Designing a nanobody against the response regulator Rcp1

The target, the bacterial response regulator Rcp1: MQRDRTVGRPMEILLVEDSLTAARLTMATLRGGHLQHRITWVPNGEEAIEFVFQRGKFSRAPRPDLILLDLGLPKRDGREVLQEIKADPDLLQIPIVVLTASTSEEDRIVSERLKVESYLTKPIDMNRFLEVIKELSRFWRADMILPGPAASSQQSG

The starting binder, a nanobody of 125 residues: QVQLVESGGGSVQAGGSLRLSCAASGTTLSDYQVGWFRQAPGKEREGVAALIARYGATYYADSVKGRFTVSLDNAKNTVYLQMNSLKPEDTALYYCAAVEFTIYGSLEPELYDYWGQGTQVTVSA

A model of the two together, with the target as the first chain:
């Protein structure tokens, strides 16, 4: 019974998605995978901003380690979320992965030159998602539990 | 397996108070969103209150706001529903429910995965 070491904390993921069906599918996919995580779903850009800036009912919310952002929200809400987060120097270090409805939509959105770290086409494939996590390795802090044998050993905590 | 067991129901006169308990086993509720729901005969199950334990956030149906309070005792792994100023229309079978994900802004029963068997509350005029 060797439980005498805790090697860090789960990744904190914020999912911004207005479709209940899409949100539940995404959360179920991640729960079934090999990533230690905690996930919070918010249904619109206003709540995403309140969560990330820890305002109102989110005053005790954790800072996300990763944001999954669906730009398919009505009007420009997703792009406004992106702009506000990227304008804040304390939040600039949070990687944002844009969720798209199709590969053709993804190609179009990539051409917009948004300041995001990666893209995923819905429905999310867990293998592709883990590849993205690996590609974003420069963002992960030493106190996080990461997938695979290369997960860091934590000395503190 | 997550198991939820409600208790504390009973009969009370209008204006009275009751405290319901929802004890959990098989998991730690601090990682869950916990909701209280009720169903009167011939009516659909409706959300009453929810607690997002990790953030300490609470949410109430308009019909009970100011009268009901949801709270968590982490040491006992138990969620409470304190019901004050009870009315005959509060008469129902009360359920607690839990879900592993945080789902803000919803008291919809279909979003919750684990359910107790319910405890009856009867409020006489």
């Amino acid at each position: 019974m060797q439980r005498d070491r805790t090697v860090g904390r789960p990744m904190e993921i914020l999912l911004v998605e207005d479709s209940l069906t899409a949100a539940r599918l995404t959360m179920a996919t991640l729960r079934g995978g090999h990533l230690q995580h905690r996930i919070t779903w918010v249904p619109n850009g206003e709540e995403a901003i309140e969560f990330v800036f820890q305002r109102g009912k989110f005053s005790r919310a954790p800072r996300p380690d990763l944001i999954l952002l669906d730009l398919g929200l009505p009007k420009r809400d997703g792009r406004e979320v992106l702009q506000e987060i990227k304008a804040d120097p304390d939040l600039l270090q949070i990687p944002i992965v844009v969720l798209t409805a199709s590969t053709s939509e993804e190609d179009r959105i990539v051409s917009e030159r948004l300041k995001v770290e990666s893209y995923l086409t819905k429905p999310i494939d867990m293998n592709r998602f883990l590849e993205v996590i690996k590609e974003l390795s420069r963002f992960w802090r030493a106190d996080m539990i990461l997938p695979g044998p290369a997960a860091s050993s934590q000395q503190s905590g | 397996q997550v198991q939820l067991v409600e208790s504390g129901g009973g009969s009370v006169q209008a204006g009275g108070s009751l405290r319901l308990s929802c004890a959990a086993s098989g998991t730690t509720l601090s990682d869950y969103q916990v909701g209280w729901f009720r169903q009167a005969p011939g009516k659909e199950r409706e959300g009453v209150a929810a607690l997002i334990a990790r953030y300490g956030a609470t949410y109430y149906a308009d019909s009970v706001k100011g009268r009901f309070t949801v709270s968590l005792d982490n040491a006992k792994n138990t969620v409470y529903l304190q019901m004050n100023s009870l009315k005959p229309e509060d008469t129902a079978l009360y359920y607690c429910a839990a879900v592993e994900f945080t789902i803000y802004g919803s008291l919809e029963p279909e979003l919750y995965d684990y359910w107790g068997q319910g405890t009856q509350v009867t409020v006489s005029a």

The site on Rcp1 spans a helical face bearing L20, R24, M27 and R31, a strand running from R38 to W41 with E12 nearby, and a patch formed by helical F51 and loop residues K57, F58, R60, A61 and P62. In the starting design, the nanobody's CDR3 covers the helix and strand, with its I103 against the target's W41 and its D113 in a salt bridge with R24. CDR2 reaches toward E12 and the loop, while D31 of CDR1 pairs with the target's R38.

Both chains are numbered sequentially, so nanobody positions follow no antibody numbering scheme. Every structure and outcome described here is computed, and nothing said about binding has been measured. Each variant carries a mutation in the binder and is compared with the baseline, the highest-ranking design up to that point.

1. The binder's E100, in CDR3, lies against the target's R31 and forms a salt bridge with it. What happens with E100N? The variant ranks far higher and becomes the baseline. N100 still rests on R31, now with a hydrogen bond in place of the salt bridge. Elsewhere, the backbones of binder G56 and Y104 gain hydrogen bonds to target R60 and K57, respectively, and binder F101 settles against R24. The binder's R54 gives up its salt bridge to E12, and its Y55 a hydrogen bond to T40. The shorter, neutral side chain may let the loops seat better, a benefit that would outweigh the lost charge pairs.

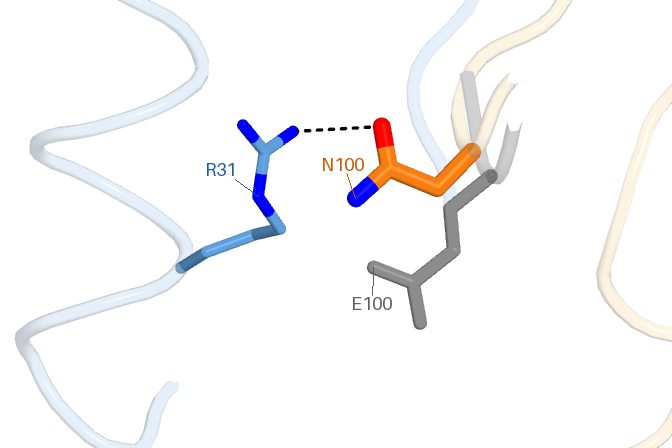
E100N beside the target's R31, with the old side chain in gray, the new one in orange and target residues in blue. In every panel, a dashed line is a polar contact in that particular model; some don't hold up in repeat predictions, and the text doesn't count them.

2. T102 of CDR3 sits on the target's T40, and its backbone pairs with those of I39 and W41. How does T102E compare? It ranks far lower, so T102 stays. The glutamate keeps the T40 contact and the backbone bond to W41, but the bond to I39 is gone. Binder N100 also parts from R31, and binder Y55 loses the hydrogen bond it makes to E12 in the baseline. A charged group is probably hard to accommodate against this strand, where close backbone pairing leaves little access to water.

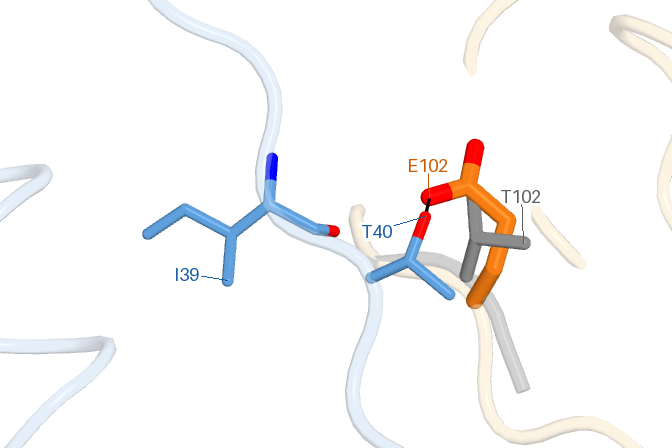
T102E with target residues I39 and T40.

3. Farther along CDR3, L111 packs against the target's L20 while its backbone hydrogen-bonds to R24. Where does L111K rank? Far lower than the baseline, which is retained. The prediction no longer places the nanobody on the target with any confidence, so there are no new contacts to interpret. Lysine plausibly suits the spot poorly because it brings a positive charge next to both a hydrophobic leucine and an arginine.

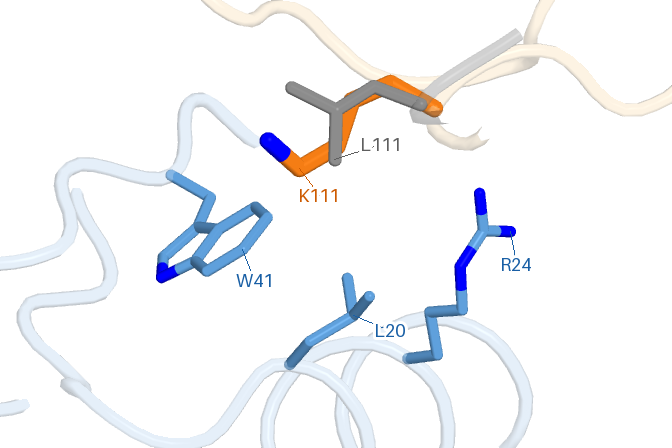
L111K with target residues L20, R24 and W41.

4. In CDR2, R54 leans on the target's R38, putting like charges close together. What is the effect of R54Q? The variant ranks lower and is set aside. Q54 still touches R38 and the charge repulsion is gone, so the contacts do not explain the drop. Arginines can stack through their flat guanidinium groups, and that may be worth more here than relief from repulsion.

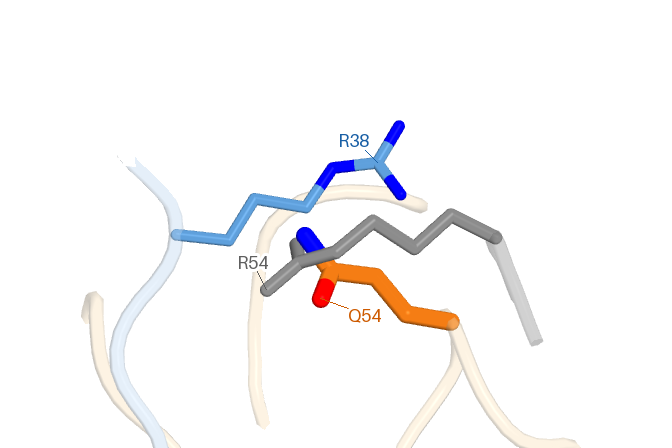
R54Q next to the target's R38.

5. The baseline still has L111, with its side chain on the target's L20 and its backbone bonded to R24. How does L111A fare? This variant also ranks far lower, and no dependable binding arrangement emerges for it. Alanine adds no charge, so charge cannot account for both results at this position. A methyl group is probably too small to cover L20, which suggests that the position needs some bulk. Leucine is kept.

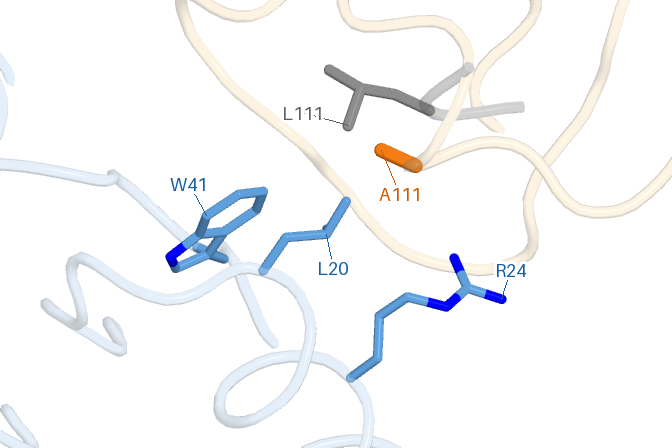
L111A with target residues L20, R24 and W41.

6. The binder's N100 rests on the target's R31 and hydrogen-bonds to it. What does N100T do? It ranks far lower, leaving N100 in place. The model cannot settle on how this nanobody would dock. Threonine is also small, polar and neutral, so those properties alone are evidently insufficient. Its hydroxyl may not reach R31 as the asparagine amide does, or its branching next to the backbone may disturb the loop.

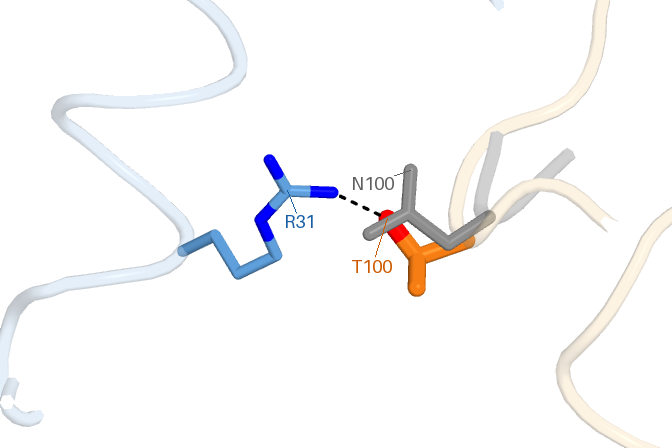
N100T next to the target's R31.

7. L111 supplies the binder's packing against target L20 and a backbone bond to R24. What follows from L111H? The variant ranks higher, and the baseline becomes E100N+L111H. H111 preserves both interactions and also lies against the target's W41. Taken with lysine and alanine, this suggests a preference for a fairly bulky, largely uncharged side chain, with a flat ring able to touch the tryptophan as well as the leucine.

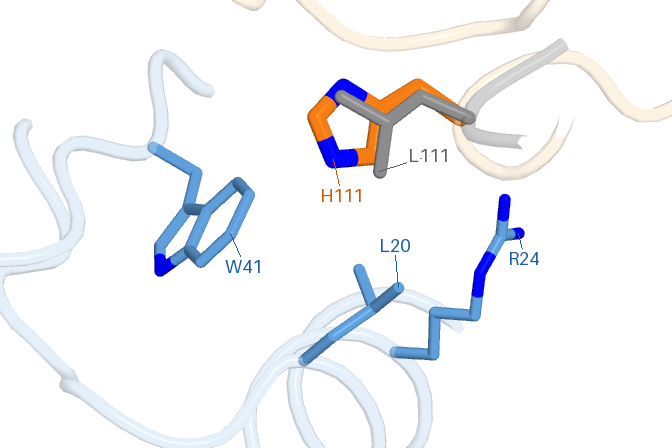
L111H with target residues L20, R24 and W41.

8. The next CDR3 residue, Y112, only grazes the target's R24. How does Y112F, which removes its hydroxyl, compare? It ranks far lower and is not carried forward. F112 brushes R24 just as lightly, and the visible change lies elsewhere: the backbone of binder Y104 loses its hydrogen bond to K57. The direct contacts do little to explain so large a fall. The hydroxyl may help hold CDR3 in shape from within the nanobody.

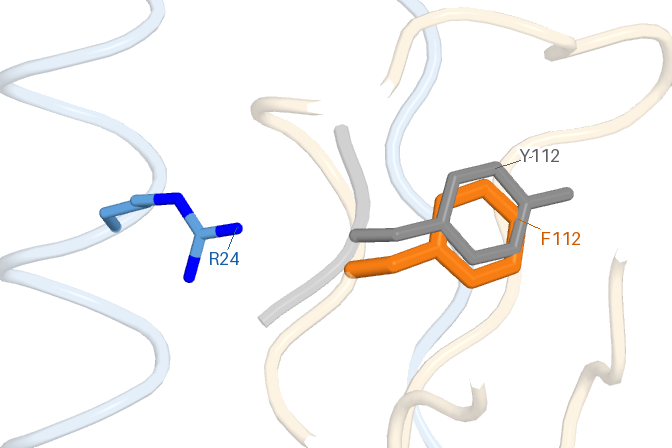
Y112F near the target's R24.

9. Y59 of CDR2 lies along the target's K57 and hydrogen-bonds to its backbone. What comes of Y59P? The variant ranks far lower, and the tyrosine stays. P59 has no consistent contact with the target. Binder Y104 also shifts, leaving T40 and F51 and trading its backbone bond to K57 for packing on that residue, while binder Y55 regains a hydrogen bond to T40. Proline lacks the reach and the hydroxyl of tyrosine, and it may also distort the binder's backbone.

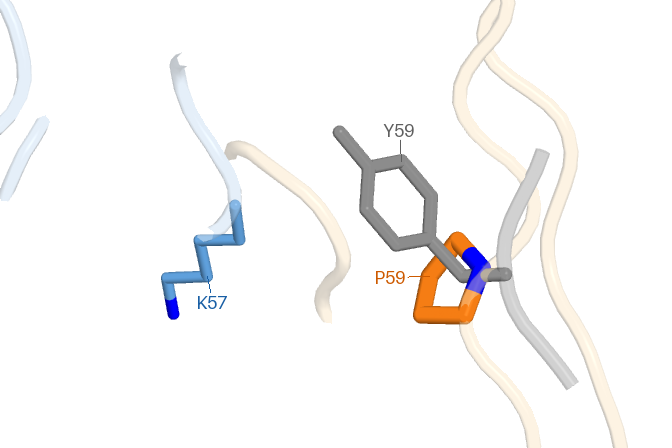
Y59P near the target's K57.

10. The ring of Y104, in CDR3, nestles among the target's T40, F51, F58 and A61, and its backbone bonds to K57. Where does Y104E land? It ranks far lower, so the baseline holds. Of those partners, E104 touches only F58. CDR2 rearranges too: Y55 moves from target E12 toward R60 and A61, R54 re-forms its salt bridge with E12, and Y59 stops packing on K57. The likely cause is that a carboxylate cannot replace an aromatic ring in a mostly hydrophobic pocket.

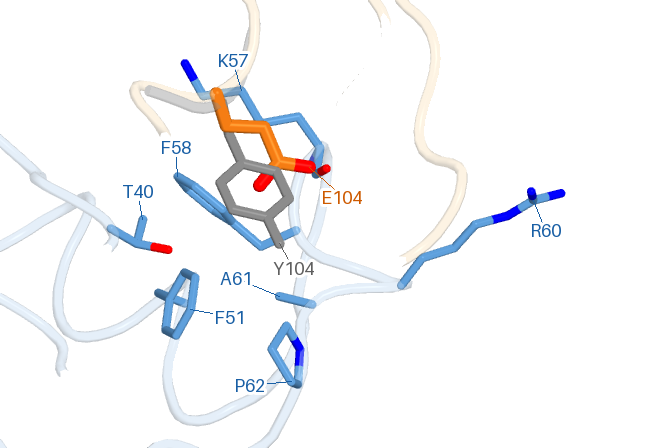
Y104E with target residues T40, F51, K57, F58, R60, A61 and P62.

11. The binder's T102 packs on target T40 and pairs, backbone to backbone, with I39 and W41. How does T102Y rank? Higher, making E100N+T102Y+L111H the baseline. Y102 keeps the strand pairing and the T40 contact, and its ring extends onto R38. Binder Y55 gains a hydrogen bond to R38 as well. Unlike glutamate, tyrosine seems to add useful surface without upsetting the backbone pairing, in keeping with the tendency of aromatic rings to lie against arginine.

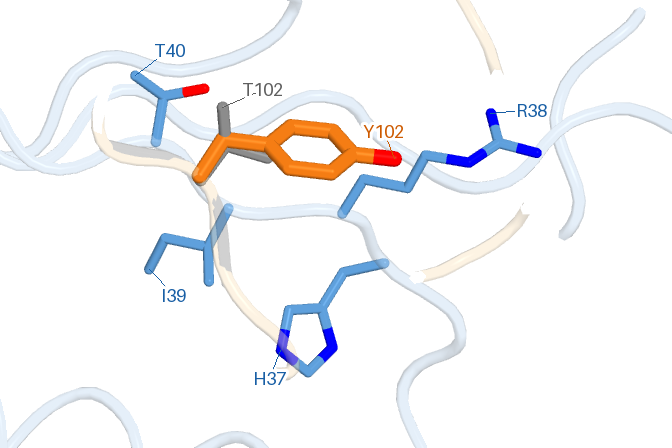
T102Y with target residues H37, R38, I39 and T40.

12. In this baseline, binder Y59 still packs on the target's K57 and bonds to its backbone. What about Y59V? It ranks far lower and is dropped. V59 makes no lasting contact with the target. Valine is generally comfortable in a strand, so the result suggests that proline's problem was more than backbone strain. Both residues are short, and neither side chain can form a hydrogen bond.

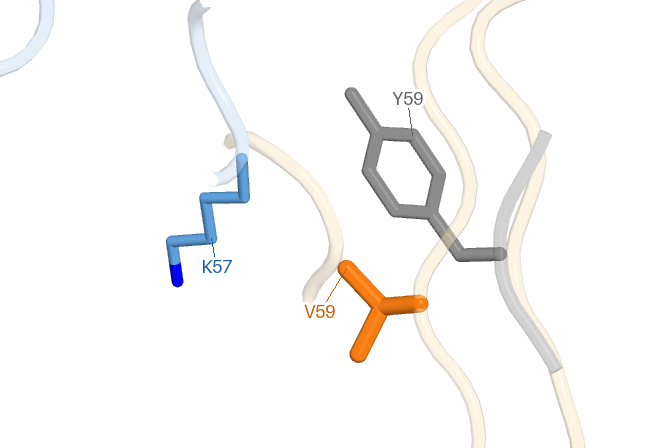
Y59V near the target's K57.

13. G56 of CDR2 hydrogen-bonds through its backbone to the target's R60. What does adding a side chain with G56L do? The ranking is essentially unchanged, and the baseline keeps glycine. L56 makes the same backbone bond and picks up no further contact. The side chain apparently has room but nothing useful to rest against.

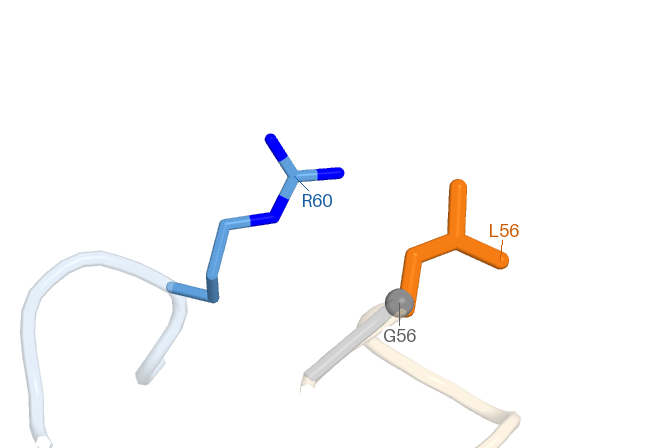
G56L next to the target's R60.

14. F101 of CDR3 lies on the target helix, against R24 and M27. How does F101D compare? The variant ranks far lower, so F101 remains. D101 forms a salt bridge with R31 and touches I39, but leaves R24 and M27. In CDR2, Y55 loses its packing on target E12 and its hydrogen bond to R38, and Y59 loses its bond to the K57 backbone. A new charge pair apparently cannot make up for the large nonpolar surface that covered the helix.

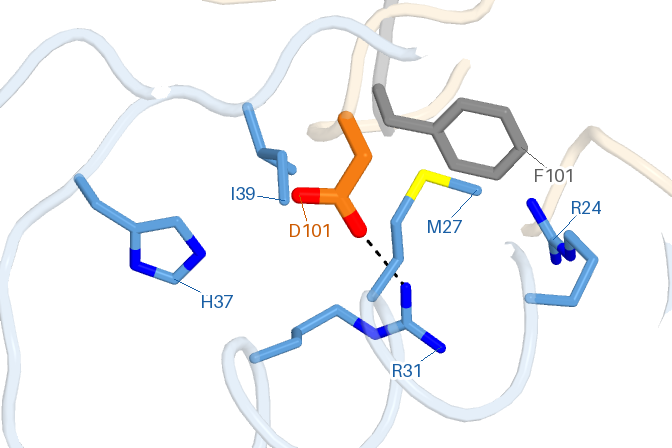
F101D with target residues R24, M27, R31, H37 and I39.

15. The binder's Y104 fills the pocket lined by target T40, F51, F58 and A61. What is the result of Y104F? It ranks about level with the baseline, which keeps tyrosine. F104 touches the same residues, although binder Y55 loses its hydrogen bond to R38. Set beside the glutamate variant, this points to the ring as the important part and the hydroxyl as dispensable, in contrast to the same mutation at position 112.

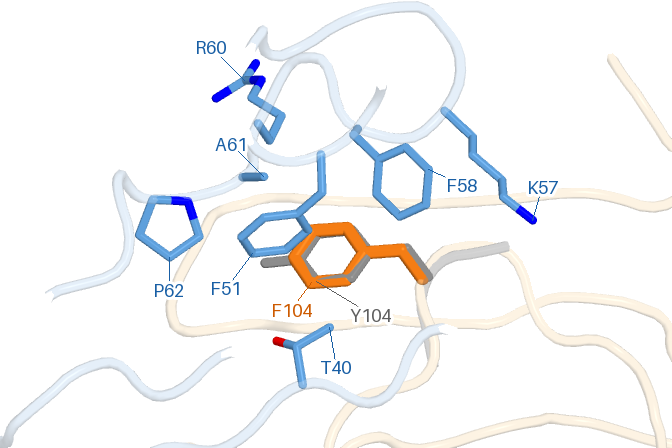
Y104F with target residues T40, F51, K57, F58, R60, A61 and P62.

16. Binder Y59 meets the target's K57 through both packing and a hydrogen bond. How does Y59M fare? It ranks lower, though by less than the proline and valine variants did, and is not adopted. M59 also fails to hold a contact with the target. Its greater length may soften the loss, but the series suggests that engaging K57 takes tyrosine's ring, its hydroxyl or both.

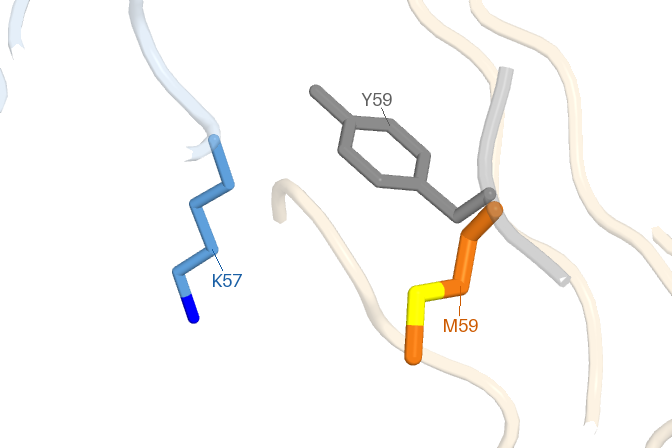
Y59M near the target's K57.

17. The binder's F101 covers target M27 and part of R24. What happens with F101R? The variant ranks far lower, and the baseline stands. The nanobody is modelled in a different placement, where R101 makes only glancing contact with target V7, Q36 and I145. At the original site, its positive charge would probably be repelled by R24 and R31. Since aspartate also ranks far lower, the loss of the hydrophobic ring is the likely common cause.

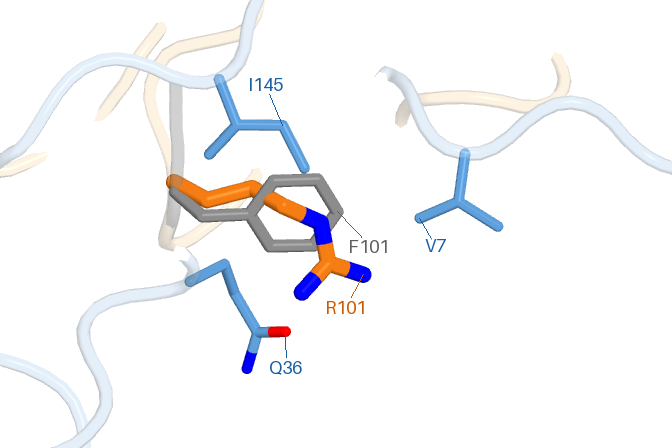
F101R with target residues V7, Q36 and I145, the old binder being superimposed on the new pose.

The best design overall is E100N+T102Y+L111H, which ranks far higher than the starting nanobody and has a confidently predicted interface. In its final model, the backbone hydrogen bond to the target's R24 comes from binder E110 rather than H111.

Its sequence: QVQLVESGGGSVQAGGSLRLSCAASGTTLSDYQVGWFRQAPGKEREGVAALIARYGATYYADSVKGRFTVSLDNAKNTVYLQMNSLKPEDTALYYCAAVNFYIYGSLEPEHYDYWGQGTQVTVSA

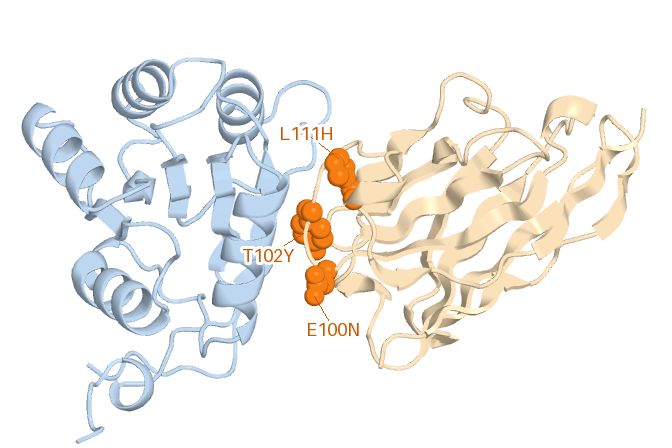
The final complex, with the target in pale blue, the binder in pale orange and the side chains that differ from the start as orange spheres.

Against this site on Rcp1, the predictions favor a CDR3 that pairs its backbone with the target's I39 and W41 and spreads rings over the surrounding surface. That means phenylalanine at binder position 101 over R24 and M27, tyrosine at 102 over R38 and T40, tyrosine or phenylalanine at 104 in the pocket by F51 and F58, and histidine at 111 against L20 and W41. Position 100 does best with asparagine hydrogen-bonded to R31, and 112 with tyrosine despite its faint contact. The binder's I103 on W41 and D113 on R24 persist from start to finish, but were not varied.

In CDR2, the predictions favor tyrosine at 59 to engage the target's K57, and arginine over glutamine at 54. Position 56 contributes through its backbone and accepts glycine or leucine, while the untested Y55 links to target E12, R38 and R60. The changes to avoid are shrinking positions 59 or 111, putting threonine at 100, and introducing charges at the packing positions 101, 102, 104 and 111. Although the site is rich in arginine, every acidic residue introduced ranks far lower, and the largest step up comes from replacing one with a neutral amide.